# Designing a minibinder for PksB

The target is the putative polyketide biosynthesis zinc-dependent hydrolase PksB, from Bacteroidota.

Target sequence: MRIIVERIPNKPINSNSFVVYSEANSSCIVIDPGSEDCADLITFINHKSLLPEYIILTHEHFDHIWGVNKLKETFDSKIVCSTDCAMKILDKKKNMSVFYNQVGFETYPADILIDDENNCLSWNGTQLEFILTPGHTNASICILINNNLFVGDTIIKNIETVTKLPGGSKSILKDSLSHLHEKFSGKQIKIYSGHGDSFWFDEVKIKDYYK

Starting binder sequence: MTDEEIRAKAKDFAEKWDSGDFTSENEDELDDFMDEVLDEIEDKELRDEILDQFKPVFEKYIR

Co-folded model of the target and the binder:
């Protein structure tokens, strides 16, 4: 099945949200809705006559989750994230939102939990594969949909991965990136990052991300 | 705990955060500070002041 990926920049932090869909079905996935009101996301979704079945979170940071409640209220989508991420989105201190504007926010609870034993999800006859990639945070994951890899902030083109926020670890990131390299090296995998441009996995020199 | 002790502890955590001392292994210490100290501050202006000590570290690492 042909998968279409649309990047919708978030506001006020210029992170990336993605809408994943096919022309064959009205169901879609939203990844990392980071804008509180989701105005651009909702405009795009309605223009394409799509219905968000899943909201999938790569990690817990506020600029990737800020629109979760708005989308859930608007479309009754199911919230999907790792078990560790699920605890952190409920706490404005752990999702870092309170440090942005001293008020912060907390999301609705996740509906579907991802871990080592529950690392797949069927959508539209396509299998979503989830890969635990701690390092940027201890709750960070990647999502594989066909040859499209959504990596959140684990890999951002030409930028060393931030590991100095709570839950981060350079040594654990090294292990996660080595695992991704072993899994995807030499394959035509397109990376979609939480910030910046998409690029091919074979452009990644993993040592550049944990110097 | 006095206001000055709270300020000193928050400064210490912010410095550890900036140096990378807040890793996955130290996440519990931040949680304990937030839950036991910050959430118990009655003075909203002090609470906001303490949260502002973390903002420069946060902005340095959020893109």
């Amino acid at each position: 099945m042909r998968i279409i990926v649309e990047r919708i920049p978030n506001k006020p932090i210029n992170s990336n949200s993605f809408v994943v869909y096919s022309e064959a079905n009205s169901s879609c996935i939203v990844i990392d809705p980071g804008s509180e009101d989701c105005a651009d996301l909702i405009t795009f979704i309605n223009h394409k006559s799509l219905l968000p079945e899943y909201i999938i979170l790569t990690h817990e940071h506020f600029d990737h989750i800020w629109g979760v409640n708005k989308l859930k209220e608007t479309f009754d989508s199911k919230i999907v994230c790792s078990t560790d991420c699920a605890m952190k989105i409920l706490d404005k201190k752990k999702n870092m939102s309170v440090f942005y504007n001293q008020v912060g926010f907390e999301t609705y609870p996740a509906d579907i939990l991802i871990d080592d034993e529950n690392n797949c999800l069927s959508w539209n006859g396509t299998q979503l594969e989830f890969i635990l990639t701690p390092g940027h945070t201890n709750a960070s994951i990647c999502i594989l949909i066909n040859n499209n890899l959504f990596v959140g902030d684990t890999i951002i083109k030409n930028i060393e991965t931030v590991t100095k926020l709570p839950g981060g670890s350079k040594s654990i990131l090294k292990d996660s990136l080595s695992h991704l390299h072993e899994k995807f090296s030499g394959k035509q995998i397109k990376i979609y990052s939480g910030h910046g441009d998409s690029f091919w996995f074979d452009e990644v020199k993993i040592k550049d991300y944990y110097k | 705990m006095t206001d000055e002790e709270i300020r000193a502890k928050a400064k210490d955590f912010a410095e550890k955060w900036d140096s990378g001392d807040f890793t996955s292994e130290n996440e519990d210490e931040l949680d304990d500070f937030m839950d036991e100290v910050l959430d118990e501050i009655e003075d909203k202006e002090l609470r906001d002041e303490i949260l502002d000590q973390f903002k420069p570290v946060f902005e340095k690492y959020i893109r």

All structures and binding changes here are computed predictions, unconfirmed by measurement.

## N26D/R63Y

Could N26D/R63Y boost binding to the target? Yes, it is predicted to, and this mutant becomes the current lead.

At the binder's C-terminus, R63 lies against target I159 and H195, with a backbone hydrogen bond to H195. Y63 keeps only the H195 packing, and position 26 has no lasting contact in either form. Target K93 swaps a salt bridge with binder D39 for one with D31. These contacts do not clearly explain the gain.

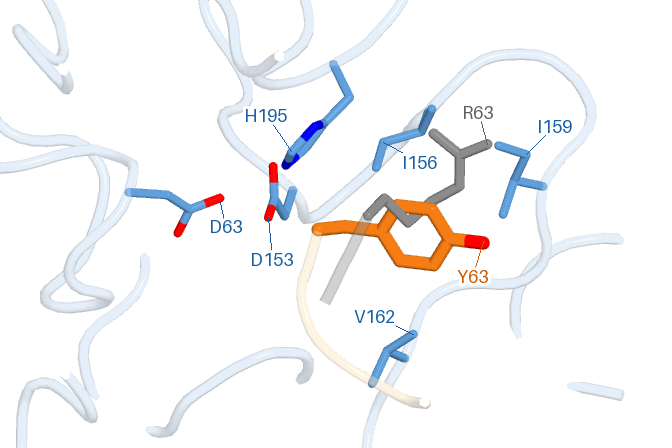
R63Y near target D153, I159 and H195, with the old side chain gray, the new one orange and target residues blue. Each close-up shows one of several predicted models, with close polar atoms joined by dashes; only those that persist from model to model count as bonds in the text.

## E27D/L51Y/Y61R

Would E27D/L51Y/Y61R make a stronger or a weaker candidate? Weaker, the prediction suggests, so the current lead stays.

Binder R61 keeps the tyrosine's contacts with target V162, K164 and L165, but brings a positive charge beside K164, which may repel it. Binder Y51 loses the leucine's contact with target V98. Position 27 trades a hydrogen bond to the target's G167 backbone for a salt bridge with its K94.

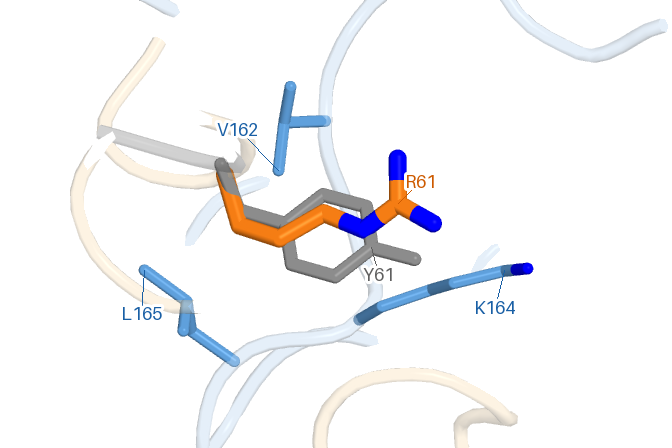
Y61R beside target V162, K164 and L165.

## W17D/D31N/I62Y

How does W17D/D31N/I62Y fare against the current lead? It is predicted to fare far worse and is dropped.

The mutant cannot be placed reliably on the target, so only the old contacts offer clues. Binder W17 rests on target M96, F99, L165 and P166, a nonpolar patch that probably suits aspartate poorly. D31N removes a charge paired with target K93, and I62Y enlarges a residue touching target H61 and F62.

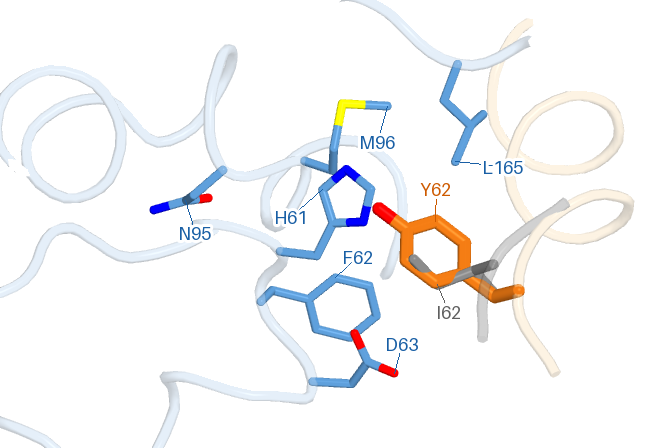
I62Y near target H61, F62, M96 and L165.

## W17F/F54R/F58Y

What would you expect W17F/F54R/F58Y to do to binding, if anything? It is predicted to weaken it greatly, and the current lead stands.

Binder F17 touches only target K164, leaving the patch that tryptophan covers. Binder Y58 picks up target L165 and P166 but loses F62 and Y100, while binder R54 sets a charged side chain against target F99. Poorer hydrophobic packing is a plausible cause.

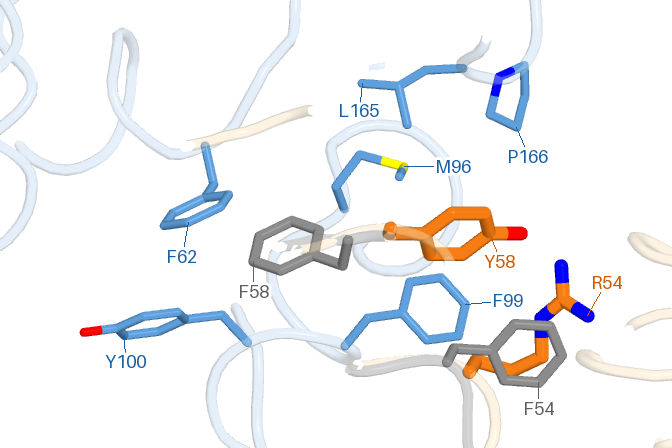
F58Y and F54R with target F62, M96, F99, Y100, L165 and P166.

## D39N/D48A/Y61M

Should you worry that D39N/D48A/Y61M might harm binding? No, it is predicted to enhance it, and this mutant becomes the current lead.

Flexible, nonpolar M61 keeps the binder against target V162, K164 and L165. Binder A48 retains the backbone hydrogen bond to target Q102 but not the packing, and position 39 stays without a steady partner. Binder Y63 now touches target D153 and hydrogen-bonds to the V162 backbone. That may outweigh the contacts lost between binder L51 and target F99, and between binder I62 and target F62.

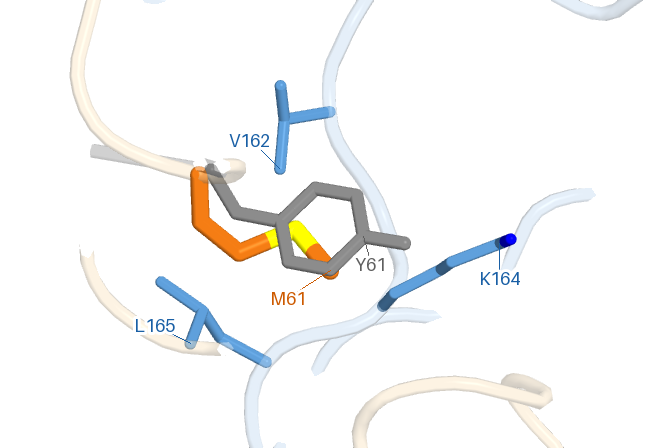
Y61M beside target V162, K164 and L165.

## D31I/M34S/L51Q

Is D31I/M34S/L51Q bad news for binding? Yes, predicted binding suffers badly, and the mutant is set aside.

No dependable bound structure emerges. In the current lead, D31 forms a salt bridge with target K93, M34 lies against target K93 and F99, and L51 meets target Q102. Removing the charge while making the nonpolar residues polar probably undermines this region.

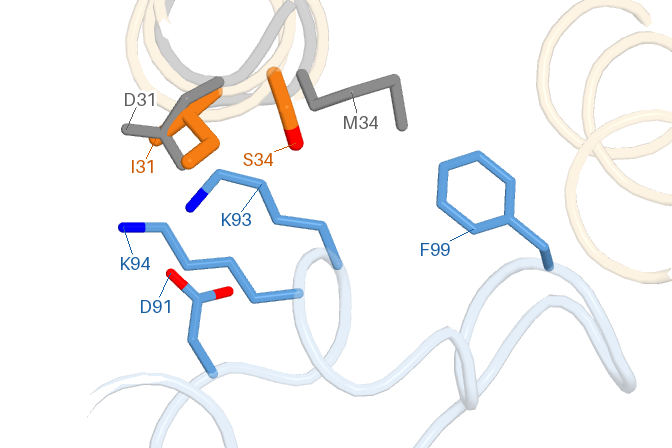
D31I and M34S, overlaid on the current lead's bound position, with target D91, K93, K94 and F99.

## D18Y/G20K/F58T

Could D18Y/G20K/F58T boost binding? No, it is predicted to reduce it sharply, so it is not kept.

Binder F58 contacts target F62, M96, F99 and Y100, whereas the small, polar T58 holds none of them. Position 18 loses its backbone hydrogen bond to target K164, and binder K20 finds no stable partner. The whole binder shifts, and its W17 leaves target L165, perhaps because the hydrophobic center is underfilled.

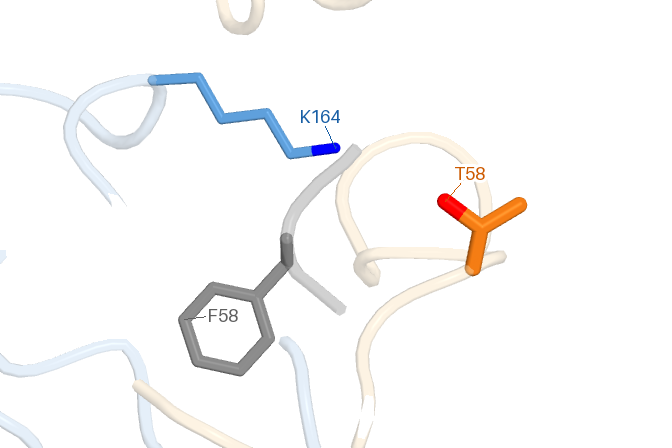
F58T and target K164, with the old binder overlaid on the new bound position.

## R47E/K55H/F58L

Would R47E/K55H/F58L make a stronger or a weaker candidate? Stronger, by prediction, and it becomes the current lead.

Where lysine has no steady contact, binder H55 hydrogen-bonds to the backbone of target F99 and Y100 and leans on Y100. Binder L58 keeps target M96, F99 and Y100, exchanging F62 for L165, so an aromatic ring seems unnecessary here. Binder L51 regains target F99, and position 47 stays off the interface. The histidine's bonds may help, but no mutant tests them alone.

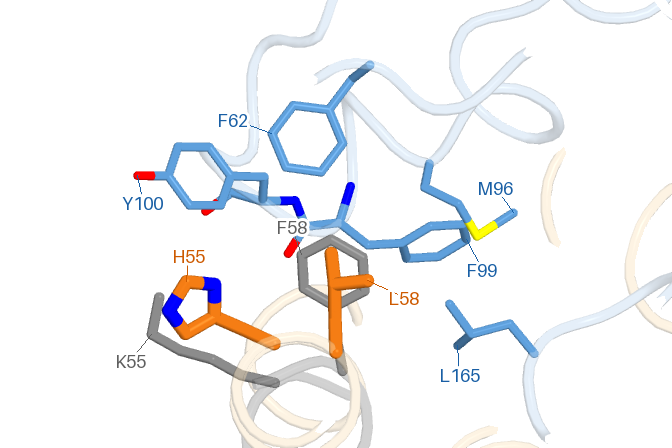
F58L and K55H with target F62, M96, F99, Y100 and L165.

## D31K/L51H/Y63F

How does D31K/L51H/Y63F compare with the current lead? It fares far worse in the prediction and is discarded.

Its placement on the target is uncertain. D31K turns attraction to target K93 into likely repulsion, and L51H puts a polar ring where leucine meets target V98 and F99. Y63F removes the hydroxyl that presumably bonds to the target's V162 backbone. Any of these could contribute.

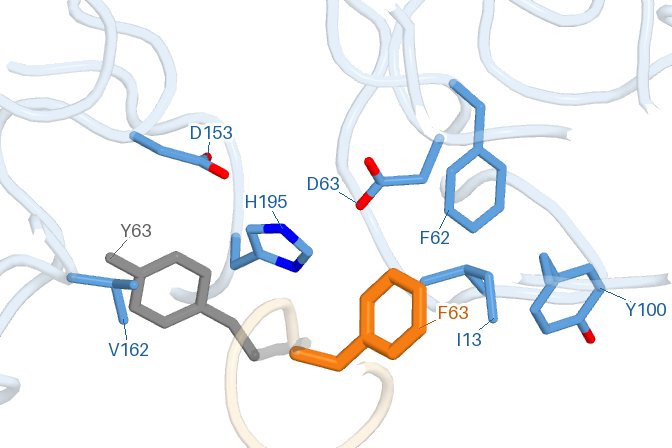
Y63F with target residues including D153, V162 and H195.

## F22Q/S24K/I62L

What would you expect F22Q/S24K/I62L to do to binding strength? The computed result is a large weakening, so the current lead remains.

No trustworthy complex is obtained. Binder F22 ordinarily rests on target P166, and binder I62 on target I13, F62 and Y100, while position 24 has no regular partner. Losing the ring against proline, or changing the branching at 62, may disturb the fit.

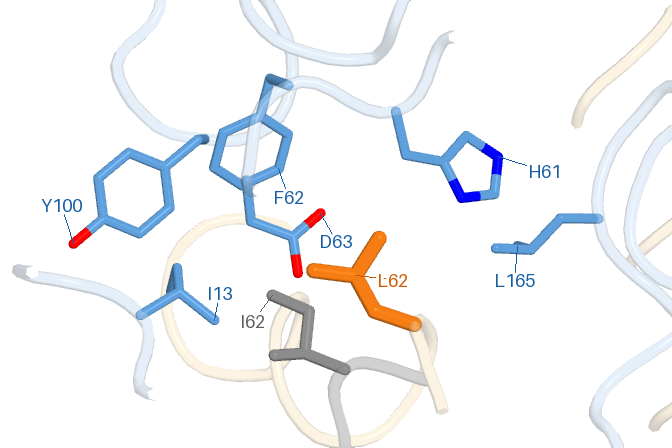
I62L near target I13, F62 and Y100.

## D12G/D32V/Q53I

Should you worry about D12G/D32V/Q53I? Yes, binding is predicted to worsen, and the mutant is left behind.

None of these positions steadily touches the target before or after, although binder D31 moves its salt bridge from target K93 to K94. The contacts explain little. Glycine and the β-branched valine and isoleucine may make the binder's helices less stable.

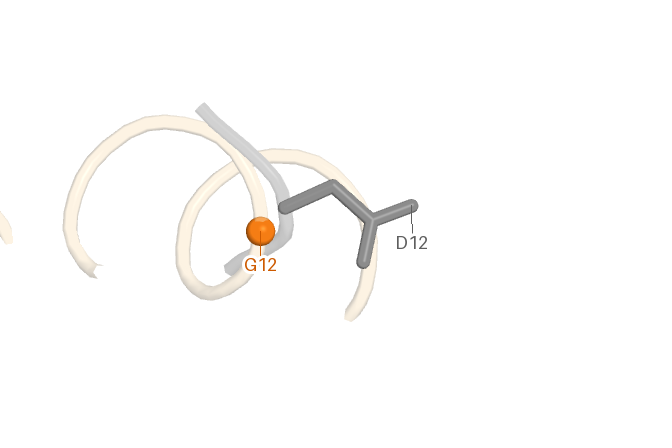
D12G, with no target residue close enough to draw.

## D12G/L30S/I62L

Is D12G/L30S/I62L bad news for binding? Yes, modelled binding falls steeply, and the current lead is unchanged.

Binder L62 keeps target I13 and F62 but trades Y100 for D63. L30S removes a glancing contact with target P166, and position 12 stays out of contact. Elsewhere, binder D52, L58 and Y63 lose target Q102, L165 and D153, respectively. Such scattered losses could reflect a loosened binder fold.

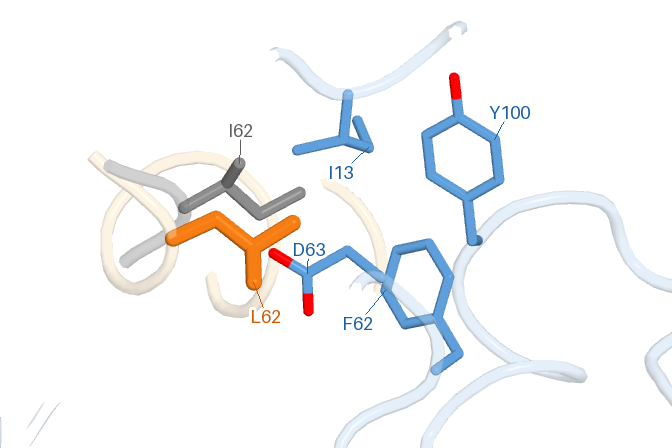
I62L with target I13, F62, D63 and Y100.

## E27A/L51P/Y63W

Could E27A/L51P/Y63W boost binding? No, a large reduction is predicted, and it is not carried forward.

The mutant has no convincing bound arrangement. Proline probably distorts the binder's third helix where L51 meets target V98, F99 and Q102. Alanine cannot make glutamate's hydrogen bond to the target's G167 backbone, and tryptophan may crowd the tyrosine's site beside target D153 and H195.

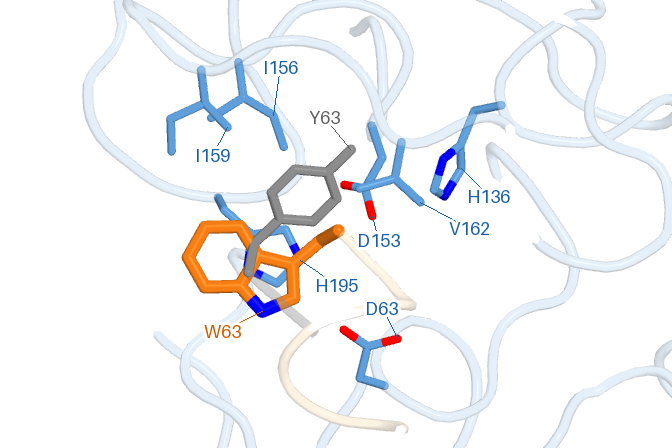
Y63W near target D153, I156, I159, V162 and H195.

## G20W/D35E/D52T

Would G20W/D35E/D52T make a stronger or a weaker candidate? Much weaker, as modelled, so it is dropped.

Its new contacts cannot be read with confidence. Binder G20 only grazes target K164, and tryptophan may strain the binder's loop. Binder D35 pairs with target K93 and binder D52 hydrogen-bonds to target Q102, interactions that may depend on side-chain length and shape.

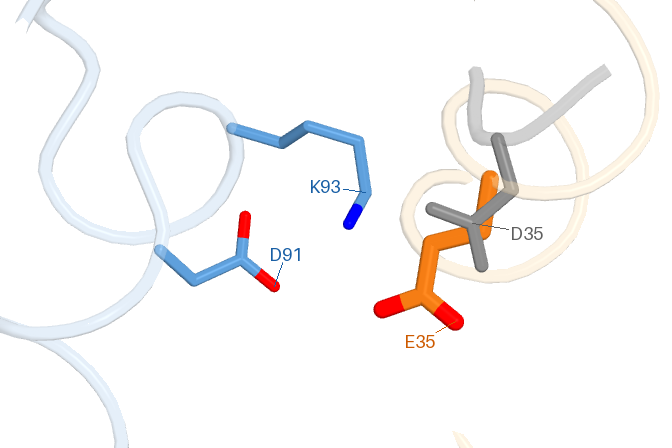
D35E, overlaid on the current lead's bound position, with target D91 and K93.

## W17I/G20N/L51I

How does W17I/G20N/L51I fare against the current lead? Far worse, according to the prediction, and it is not adopted.

Binder I51 preserves contact with target V98, F99 and Q102, and binder N20 has no steady partner. Binder I17 reaches only target K164, giving up the tryptophan's hydrophobic patch. The binder settles differently, with its F22 and E27 leaving target P166. Losing W17 is a likely contributor, though not isolated.

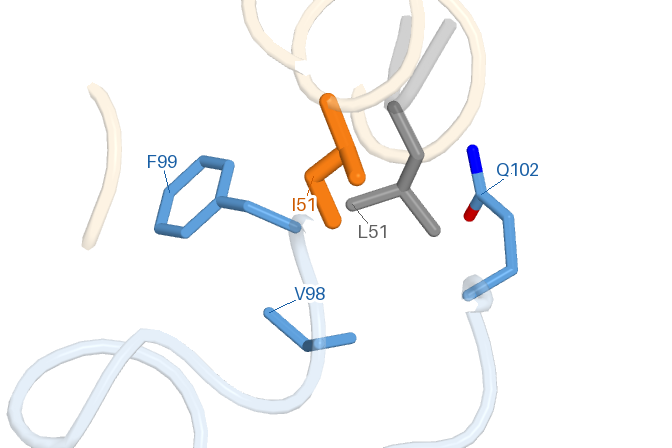
L51I beside target V98, F99 and Q102.

## F22W/A48M/M61I

What would you expect F22W/A48M/M61I to do to binding? It is predicted to weaken it, so the current lead stays.

Binder W22 keeps target P166 and adds a hydrogen bond to the K164 backbone, while binder M48 adds packing against target Q102. However, binder I61 loses target V162, binder I62 loses target I13 and Y100, and binder Y63 loses target D153. A poorer fit at the C-terminus may outweigh the additions.

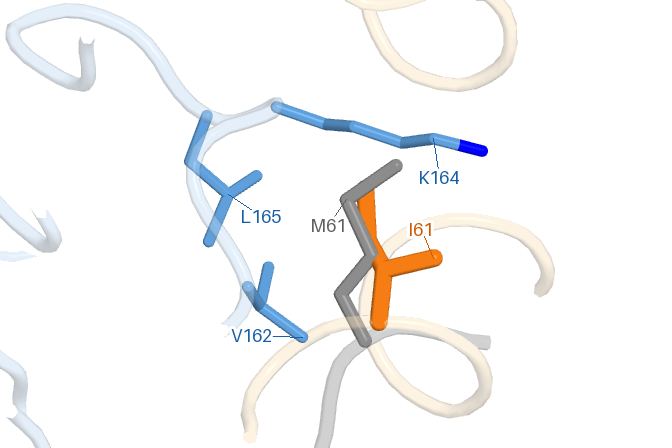
M61I beside target V162, K164 and L165.

## What PksB wants from a binder

The best design is the mutant made with R47E/K55H/F58L, which also carries N26D/R63Y and D39N/D48A/Y61M. It is predicted to bind far better than the start, with a confidently modelled interface.

Final binder sequence: MTDEEIRAKAKDFAEKWDSGDFTSEDEDELDDFMDEVLNEIEDKELEAEILDQFHPVLEKMIY

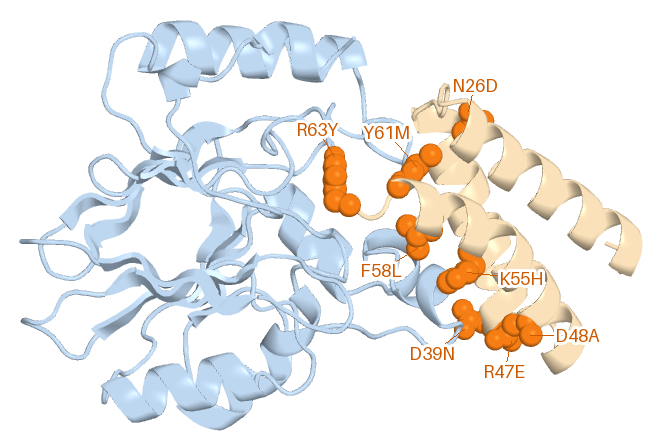
The whole final complex, with the target pale blue, the binder pale orange and side chains that differ from the start as orange spheres.

Because substitutions always come in groups, preferences at single positions are inferences. The predictions favor a hydrophobic center over target M96, F99, Y100, L165 and P166. The binder covers it with tryptophan at 17 and leucine at 58, supported by F22, M34, L51 and F54. At the C-terminus, they favor flexible, uncharged methionine at 61, isoleucine at 62 and a tyrosine at 63 that can both pack and hydrogen-bond.

Around this center, they favor acidic binder residues at 31 and 35 facing target K93. Binder E27 and H55 supply hydrogen bonds to the target's backbone, and binder D52 supplies one to target Q102.

The predictions disfavor mutants that shrink binder W17, replace L51 or I62, put a small polar residue at 58, or bring positive charge beside target K93 or K164. They also favor keeping new glycines and prolines out of the binder's helices, even where a position does not touch the target.